Researcher: The target is a bacterial divalent cation tolerance protein of the CutA1 family: MKTILVYITTSSEKEALHIGRALVSEKLAASVNMIPSIRSLYWWEGEIQDEGEVIILAKTTASLFESLKDRVAAMHSYVCPCVIAIPIEKGHAPFLEWIEAVTQPGNASL

The starting binder is a nanobody: QVQLVESGGGLVQAGGSLRLSCAASGFTPSINYLHWYRQAPGKEREWVAAINLKTGVPHYADSVKGRFTISRDNAKNTVYLQMNSLKPEDTAVYYCNVFDPKSEDEEDEYWGQGTQVTVSS

Folding the sequences together gives this model.
């Protein structure tokens, strides 16, 4: 079993909340955190953009990454959204077990 | 004002097919996707499929891949969900849904009233 933190950028808090609710309610993530105000610098169409964005940090399992990625792609306003996984090397074991438990199909007792 | 009306539900035997329609109006330019969801009795609402209204690219939940096809009419007012190889576990009320990330109103997510699909064994 491997747990991951998924880093997702969105254009607004409204979009981030919409995506985050879908991921949690559909058990693609155990939880999400949102960082509501970041400043992003990046190249696009030959120019450096300077935009406000919102980060979603989703806690889930590696086996769910592809399903989570596909779901985000089906909701995201960006043509090429940032959806990347960061492995969780170590963690508080009961918390990591909780991530796995609540992302199983059916009702989670936790 | 966004309005969504589903139709095409009914009773069908396992292995059969149905085509659902979502008649849509009042979309703003910021609405990019139309989604199908379903809800079986006593269960949480489950995402089924989506189509990008600008590119036509479809997306599917794993449980329906290869059996369901989402498409859009050339007139662009109606989205279809073709459901083949139906199973009893597909029994649910099916809803279409859109989200407007730029809505200035409190309501930014819109749902139809739903259409019942019943698959008998």
């Amino acid at each position: 079993m491997k747990t991951i933190l998924v880093y997702i950028t969105t254009s607004s808090e409204k979009e981030a909340l919409h995506i985050g609710r879908a991921l949690v309610s559909e058990k693609l993530a155990a939880s999400v955190n949102m960082i509501p105000s970041i400043r992003s610098l990046y190249w696009w169409e030959g120019e450096i953009q300077d935009e406000g964005e919102v980060i979603i940090l989703a806690k889930t399992t590696a086996s769910l990454f592809e399903s989570l990625k596909d779901r985000v792609a089906a909701m995201h306003s960006y043509v090429c959204p940032c959806v990347i996984a960061i492995p969780i090397e170590k963690g508080h074991a009961p918390f990591l077990e909780w991530i796995e438990a609540v992302t199983q199909p059916g009702n989670a007792s936790l | 004002q966004v309005q969504l009306v589903e139709s095409g539900g009914g009773l069908v035997q396992a292995g059969g097919s149905l085509r659902l329609s979502c008649a849509a109006s009042g979309f703003t330019p910021s609405i990019n996707y139309l989604h199908w969801y379903r809800q079986a009795p006593g269960k949480e609402r489950e995402w089924v499929a989506a189509i990008n209204l600008k590119t036509g690219v479809p997306h599917y939940a794993d449980s329906v891949k290869g059996r369901f096809t989402i498409s859009r009419d050339n007139a662009k007012n109606t989205v279809y969900l073709q459901m083949n190889s139906l199973k009893p576990e597909d029994t649910a009320v099916y809803y279409c849904n859109v989200f407007d990330p730029k809505s200035e109103d409190e309501e930014d997510e819109y749902w139809g009233q739903g259409t019942q699909v019943t698959v008998s064994s």

Where do they meet, numbering each chain sequentially rather than by an antibody scheme?

Modeller: At a mostly helical site. The binder's Y33, W47 and H59 gather around target A74, while its framework residues Y37, D62 and K65 make polar contacts with target R71, S67 and D70, respectively. In CDR3, F99 lies against target K14, E15 and H18, and D108 forms a salt bridge with that lysine. All structures and binding effects here are inferred by computation rather than observed.

Researcher: What do you predict N32I+P101L does to target engagement?

Modeller: Stronger engagement is predicted, so this becomes the baseline. In CDR1, I32 rests against target S77, which asparagine only grazes. In CDR3, L101 reaches target E15, and the neighbouring D100 backbone gains a hydrogen bond to target K14. Larger nonpolar side chains may fill the interface better, though their contributions cannot be separated.

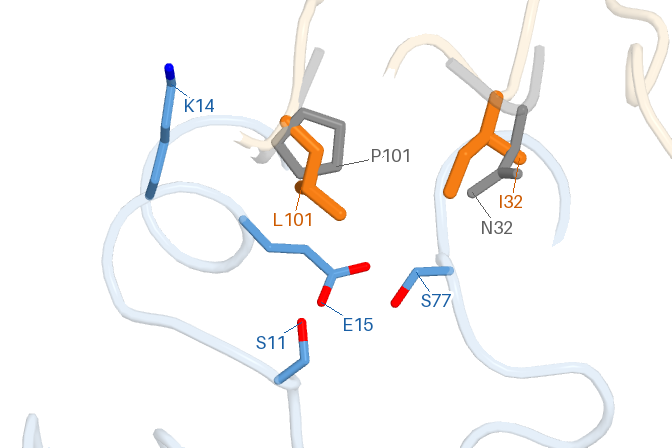
N32I+P101L near target S11, K14, E15 and S77, with old side chains gray, new ones orange and target residues blue. Dashes in these pictures mark polar contacts in a single prediction; a bond that most other predictions lack is treated as absent in the text.

Researcher: If we make H35Y+F99Y, do we lose affinity?

Modeller: No, predicted affinity is kept, and the baseline stays. Y35 in CDR1 leans on target H18 and M75, where histidine makes little contact. Binder Y99 keeps the ring's contacts with target K14 and H18 and adds a hydrogen bond to the K14 backbone. The extra contacts bring no evident benefit.

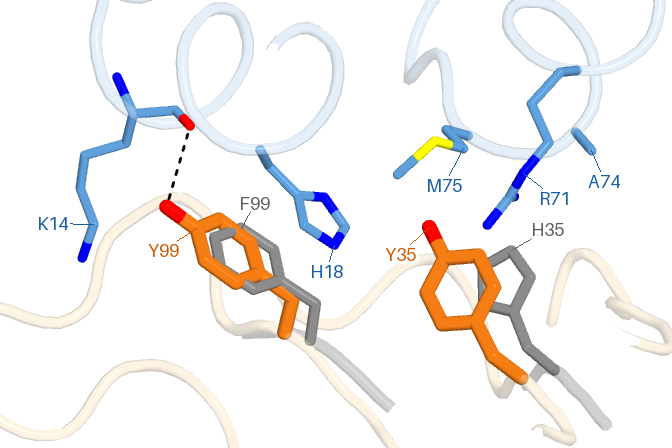
H35Y+F99Y with target K14, H18, R71, A74 and M75.

Researcher: Would Y33H+V57E be expected to raise or lower binding?

Modeller: Raise it, the predictions say, and both changes join the baseline. In CDR1, H33 still lies against target A74, M75 and H76, but hydrogen-bonds to the backbone of A74 instead of A73 and H76. The smaller polar ring may suit this helix end. E57 in CDR2, like the valine, has no lasting target contact, though an indirect contribution remains possible.

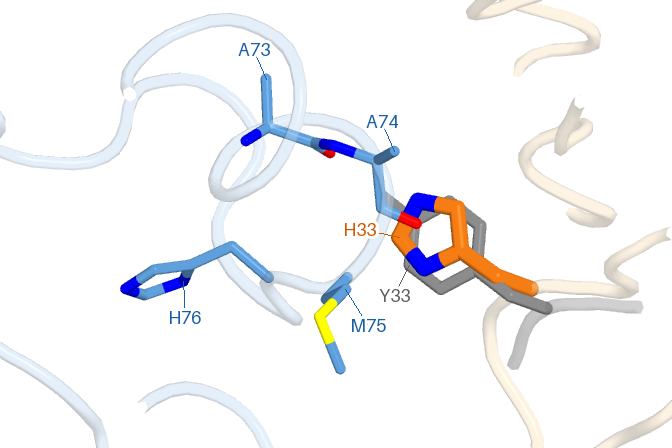
Y33H with target A73, A74, M75 and H76.

Researcher: Does the D100N+L101P mutant enhance binding?

Modeller: No, it reduces predicted binding. The restored proline touches target E15 and makes a backbone hydrogen bond to target S12, but binder N100 loses the backbone bond to target K14. Together the changes may shift the loop unfavorably.

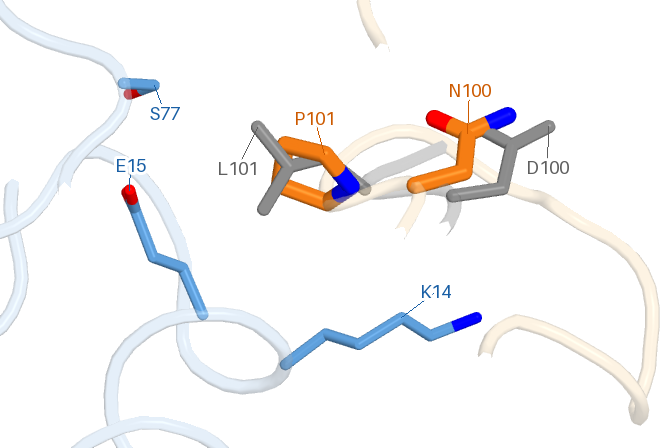
D100N+L101P with target K14, E15 and S77.

Researcher: What follows for engagement from A50G+S103E?

Modeller: Probably no change in modelled engagement, so neither is kept. G50 in CDR2 gives up a faint contact with target A74. Binder E103 loses serine's backbone hydrogen bond to target K14, but the binder's K102 backbone picks one up, which may compensate.

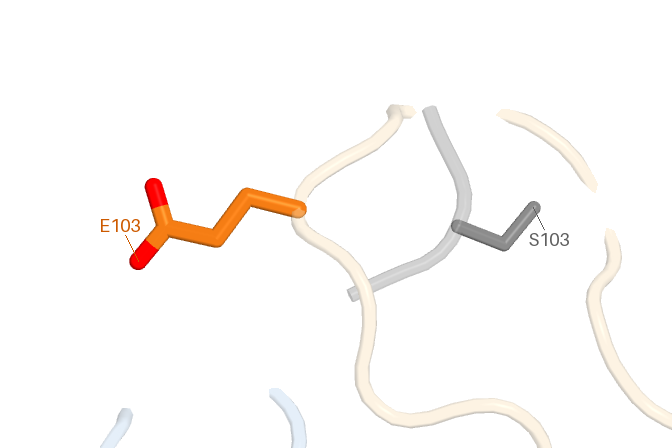
S103E, with the old binder laid onto the new pose and no target residue close enough to draw.

Researcher: Do we lose affinity with D100T+L101F?

Modeller: Yes, predicted affinity falls. Binder F101 spreads across target K14, E15 and H18, where leucine meets only E15, but binder T100 loses the backbone bond to K14. Both replacements of D100 coincide with that loss, hinting that aspartate helps shape the loop.

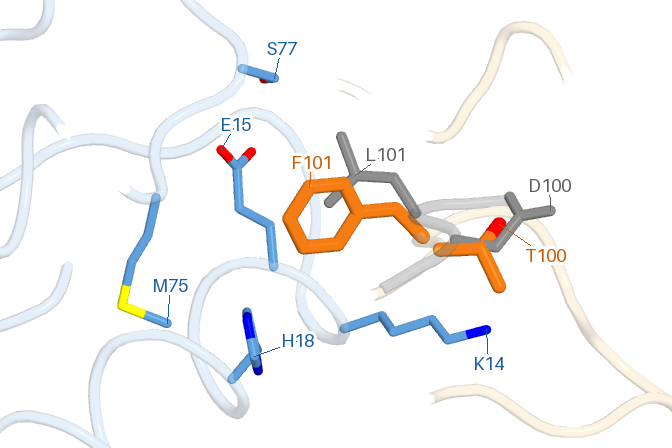
D100T+L101F with target K14, E15, H18, M75 and S77.

Researcher: Relative to the baseline, would F99G+S103E raise or lower binding?

Modeller: Lower it sharply, by prediction. Glycine removes the ring lying against target K14 and H18, and binder E103 again loses its backbone bond to K14. Since S103E is tolerated alongside A50G, the missing ring is the likelier cause, though it is not isolated.

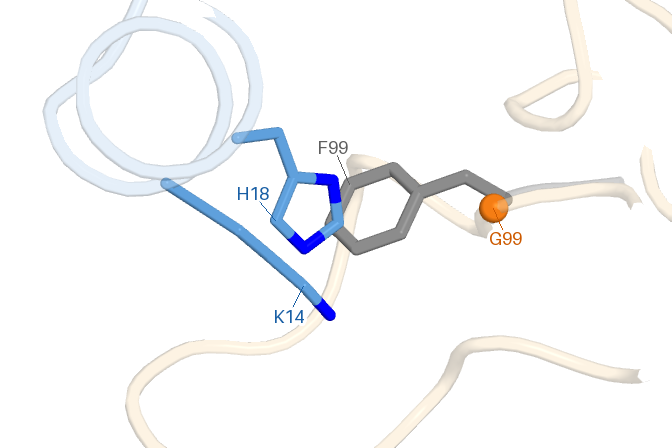
F99G with target K14 and H18.

Researcher: Does I32L+D108W enhance binding?

Modeller: No, computed binding weakens. Leucine keeps isoleucine's contact with target S77. W108 in CDR3 lies against target K14 and L17 but cannot form the salt bridge, and binder D100 loses its bond to K14 too. Added nonpolar surface seems a poor substitute for charge pairing here.

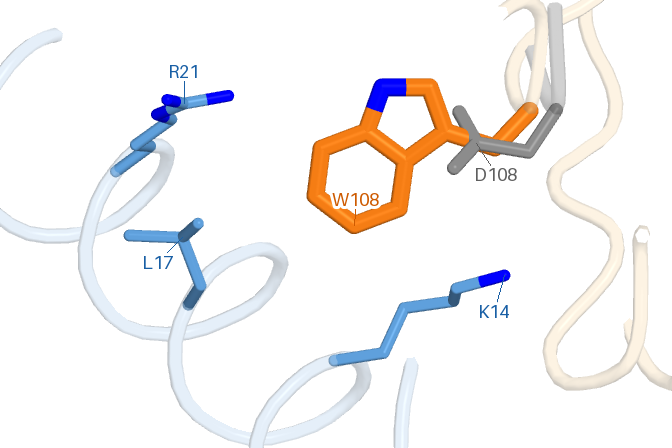
D108W with target K14, L17 and R21.

Researcher: Predict the consequence of D108E+E109F for engagement.

Modeller: Weaker engagement is expected. Binder E108 keeps its charge and still touches target K14, yet the salt bridge disappears, perhaps because the longer side chain misplaces the carboxylate. Binder F109 meets target H18 more fully than glutamate does, without rescuing the pair.

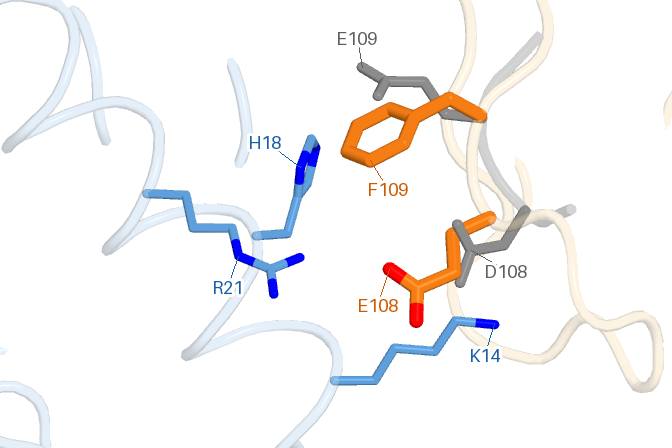
D108E+E109F with target K14, H18 and R21.

Researcher: If we make A50Y+D108G, do we lose affinity?

Modeller: Yes, predicted affinity falls steeply. The mutant has no reliable placement on the target, so its contacts are unknown. Judging from the baseline, tyrosine may crowd target A74, while glycine removes the carboxylate that pairs with target K14.

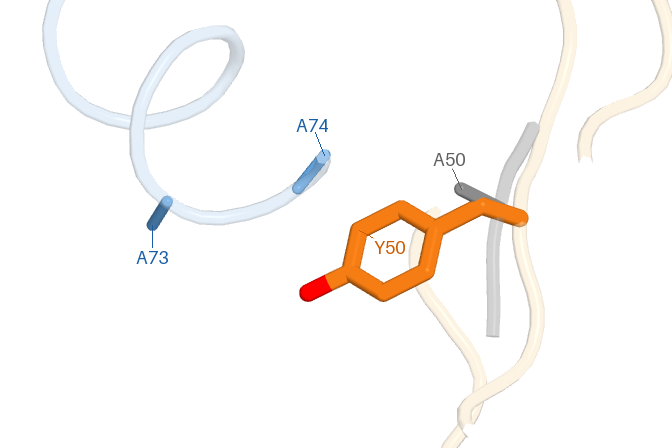
A50Y with target A73 and A74.

Researcher: Would H35L+A50F raise or lower binding?

Modeller: Lower it greatly, according to the predictions, and again the arrangement of the complex is uncertain. In the baseline, binder H35 touches target M75 and binder A50 just reaches target A74. A ring at 50 may not fit, but losing the histidine could also matter.

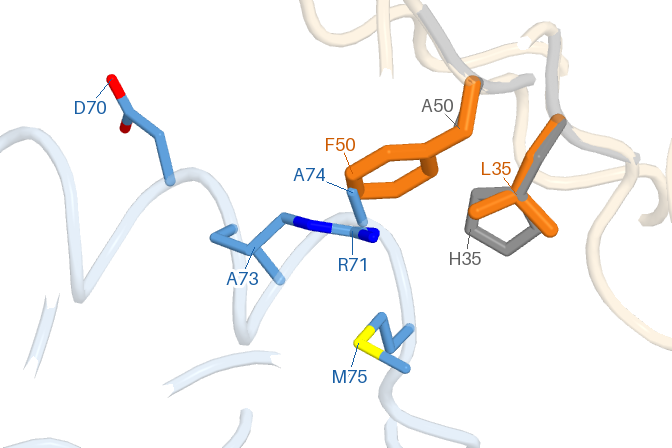
H35L+A50F laid onto the earlier design's pose, with target D70, R71, A73, A74 and M75.

Researcher: Does F99S+E109T enhance binding?

Modeller: No, it greatly reduces modelled binding. Binder S99 hydrogen-bonds to target H18 but no longer reaches target K14, and binder T109 loses a marginal contact with H18. The binder's D100 and H35 also let go of target K14 and M75, respectively. A small polar group apparently cannot replace the ring's broad surface.

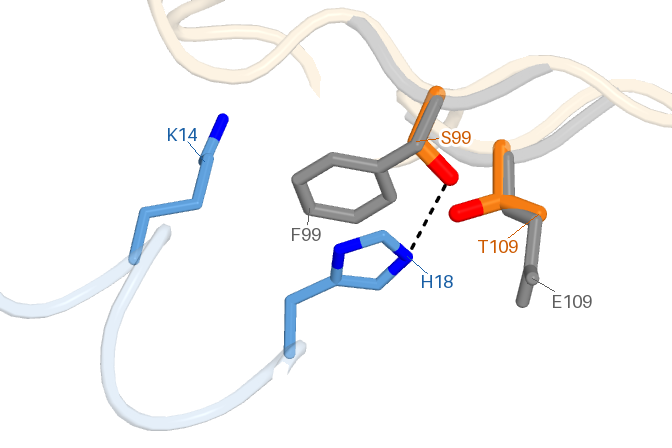
F99S+E109T with target K14 and H18.

Researcher: What do you expect of I32E+A50M?

Modeller: Much weaker predicted engagement, with no dependable structure to explain it. Glutamate puts a charge where isoleucine meets target S77, and methionine adds bulk near target A74. Either could be responsible.

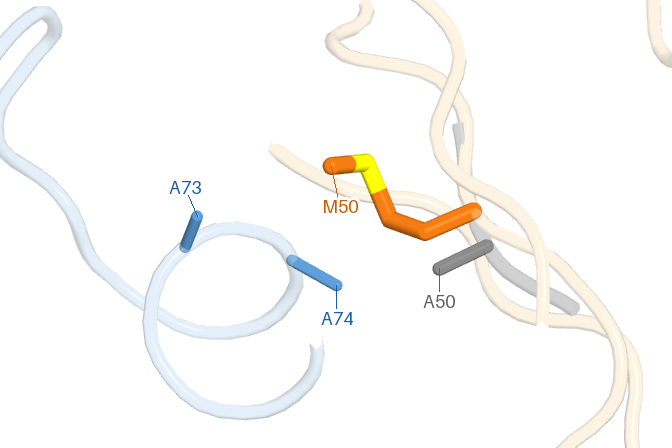
A50M with target A73 and A74.

Researcher: Do we lose affinity with H33I+E109Y?

Modeller: Yes, a large loss is predicted. Binder I33 still covers target A74, M75 and H76, but its side chain cannot hydrogen-bond to the A74 backbone. Binder Y109 gains both close contact and a hydrogen bond with target H18. The lost bond at 33 is a plausible cause, though the tyrosine may carry its own cost.

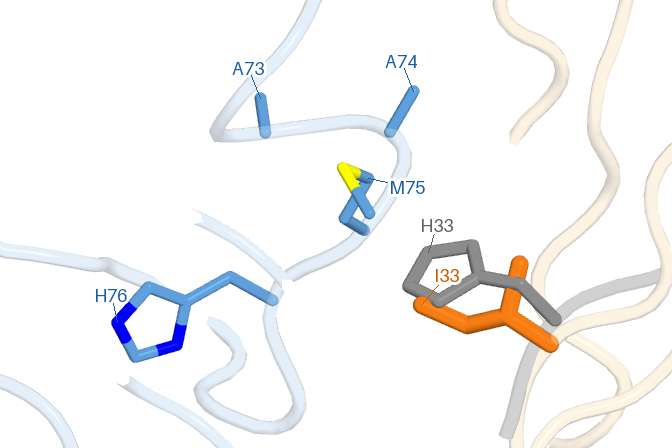
H33I with target A73, A74, M75 and H76.

Researcher: Would A50V+H59I be expected to raise or lower binding?

Modeller: It is expected to lower it substantially. Binder V50 presses closer to target A74, and I59 in CDR2 retains histidine's contacts with target A73 and A74. The contacts do not explain the drop, although every mutant that enlarges residue 50 fares badly.

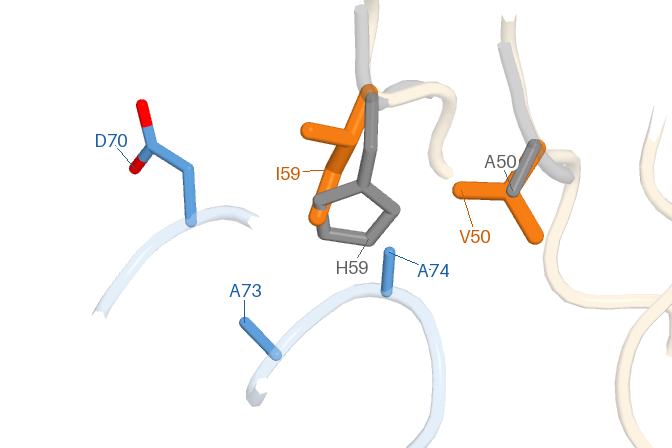
A50V+H59I with target D70, A73 and A74.

Researcher: Does L101R+S103V enhance binding?

Modeller: No, it reduces predicted binding. Arginine might seem a natural partner for target E15, but it leaves that residue for target S77. Binder V103 preserves its backbone bond to target K14, while binder D100 loses its own, suggesting a disturbed loop.

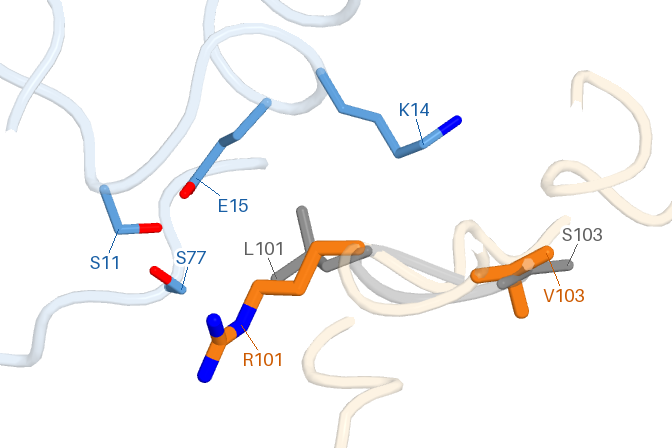
L101R+S103V with target S11, K14, E15 and S77.

Researcher: Predict the effect of H33T+F99N on engagement.

Modeller: Far weaker engagement is predicted. Binder T33 only skims target A74, M75 and H76, and binder N99 keeps target H18 but loses K14. CDR3 finds new hydrogen bonds, while those from binder D62 and D100 disappear. Removing both rings probably loosens both sides of the interface.

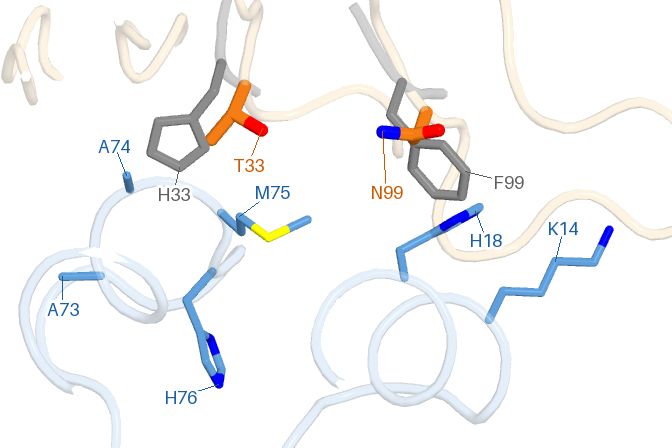
H33T+F99N with target K14, H18 and A73 through H76.

Researcher: If we make I32L+A50G, do we lose affinity?

Modeller: No, computed affinity is about the same, and the baseline stays. Leucine preserves the contact with target S77. Glycine gives up alanine's light touch on target A74, which binder H35 now meets instead of target M75. This tolerance points toward D108W as the liability in I32L+D108W.

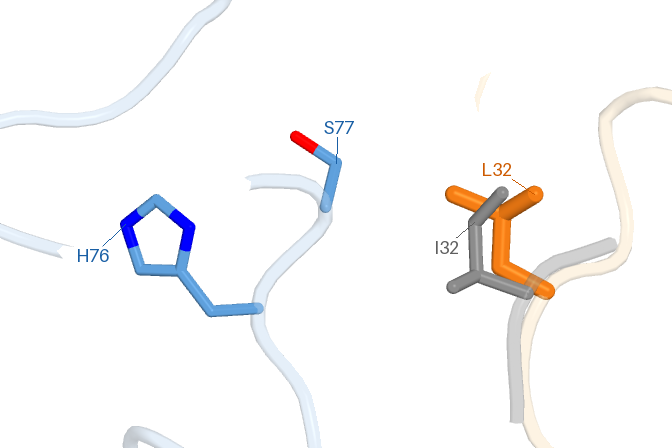
I32L with target H76 and S77.

Researcher: Does F99M+S103W enhance binding?

Modeller: No, predicted binding drops sharply. Binder W103 retains the backbone bond to target K14, while binder M99 touches target H18 but misses K14. A flexible nonpolar chain may be no substitute for a flat ring, although tryptophan's bulk could contribute.

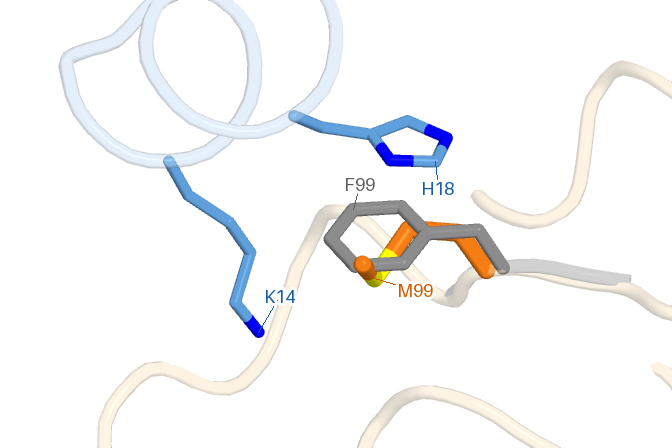
F99M with target K14 and H18.

Researcher: Which design comes out best overall?

Modeller: The one carrying N32I+Y33H+V57E+P101L. It is predicted to bind far better than the start, with moderate confidence in its interface: QVQLVESGGGLVQAGGSLRLSCAASGFTPSIIHLHWYRQAPGKEREWVAAINLKTGEPHYADSVKGRFTISRDNAKNTVYLQMNSLKPEDTAVYYCNVFDLKSEDEEDEYWGQGTQVTVSS

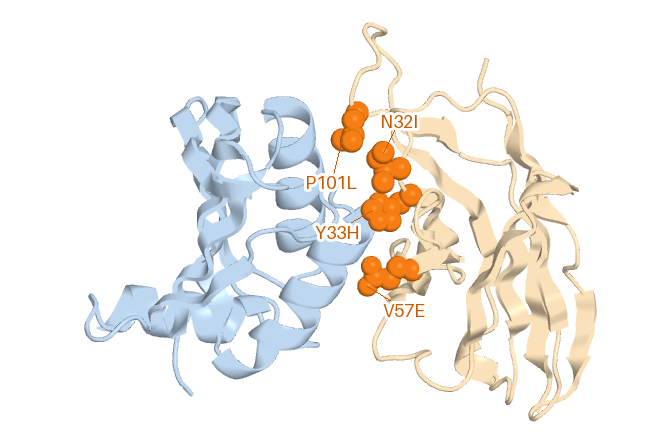
The whole final complex, with the target pale blue, the binder pale orange and side chains that differ from the start as orange spheres.

Researcher: What does this target want from a binder?

Modeller: The predictions favor a hold on two patches, though paired changes make each position's preference an inference. At target K14, E15 and H18, they favor a binder with an aromatic ring at 99, phenylalanine or tyrosine, leucine at 101, and aspartates at 100 and 108. That combination surrounds the lysine with a ring, backbone hydrogen bonds and a salt bridge.

Along target S67 to S77, they favor a compact hydrogen-bonding ring at binder 33, isoleucine or leucine at 32, and alanine or glycine at 50. The binder's H35 and H59 add contacts, as do framework Y37, W47, D62 and K65, whose alternatives are unexplored.

The predictions argue against enlarging residue 50, removing the ring at 33 or 99, or replacing either aspartate, even with glutamate at 108. Extra contact with target H18 does not make up for a weakened hold on target K14.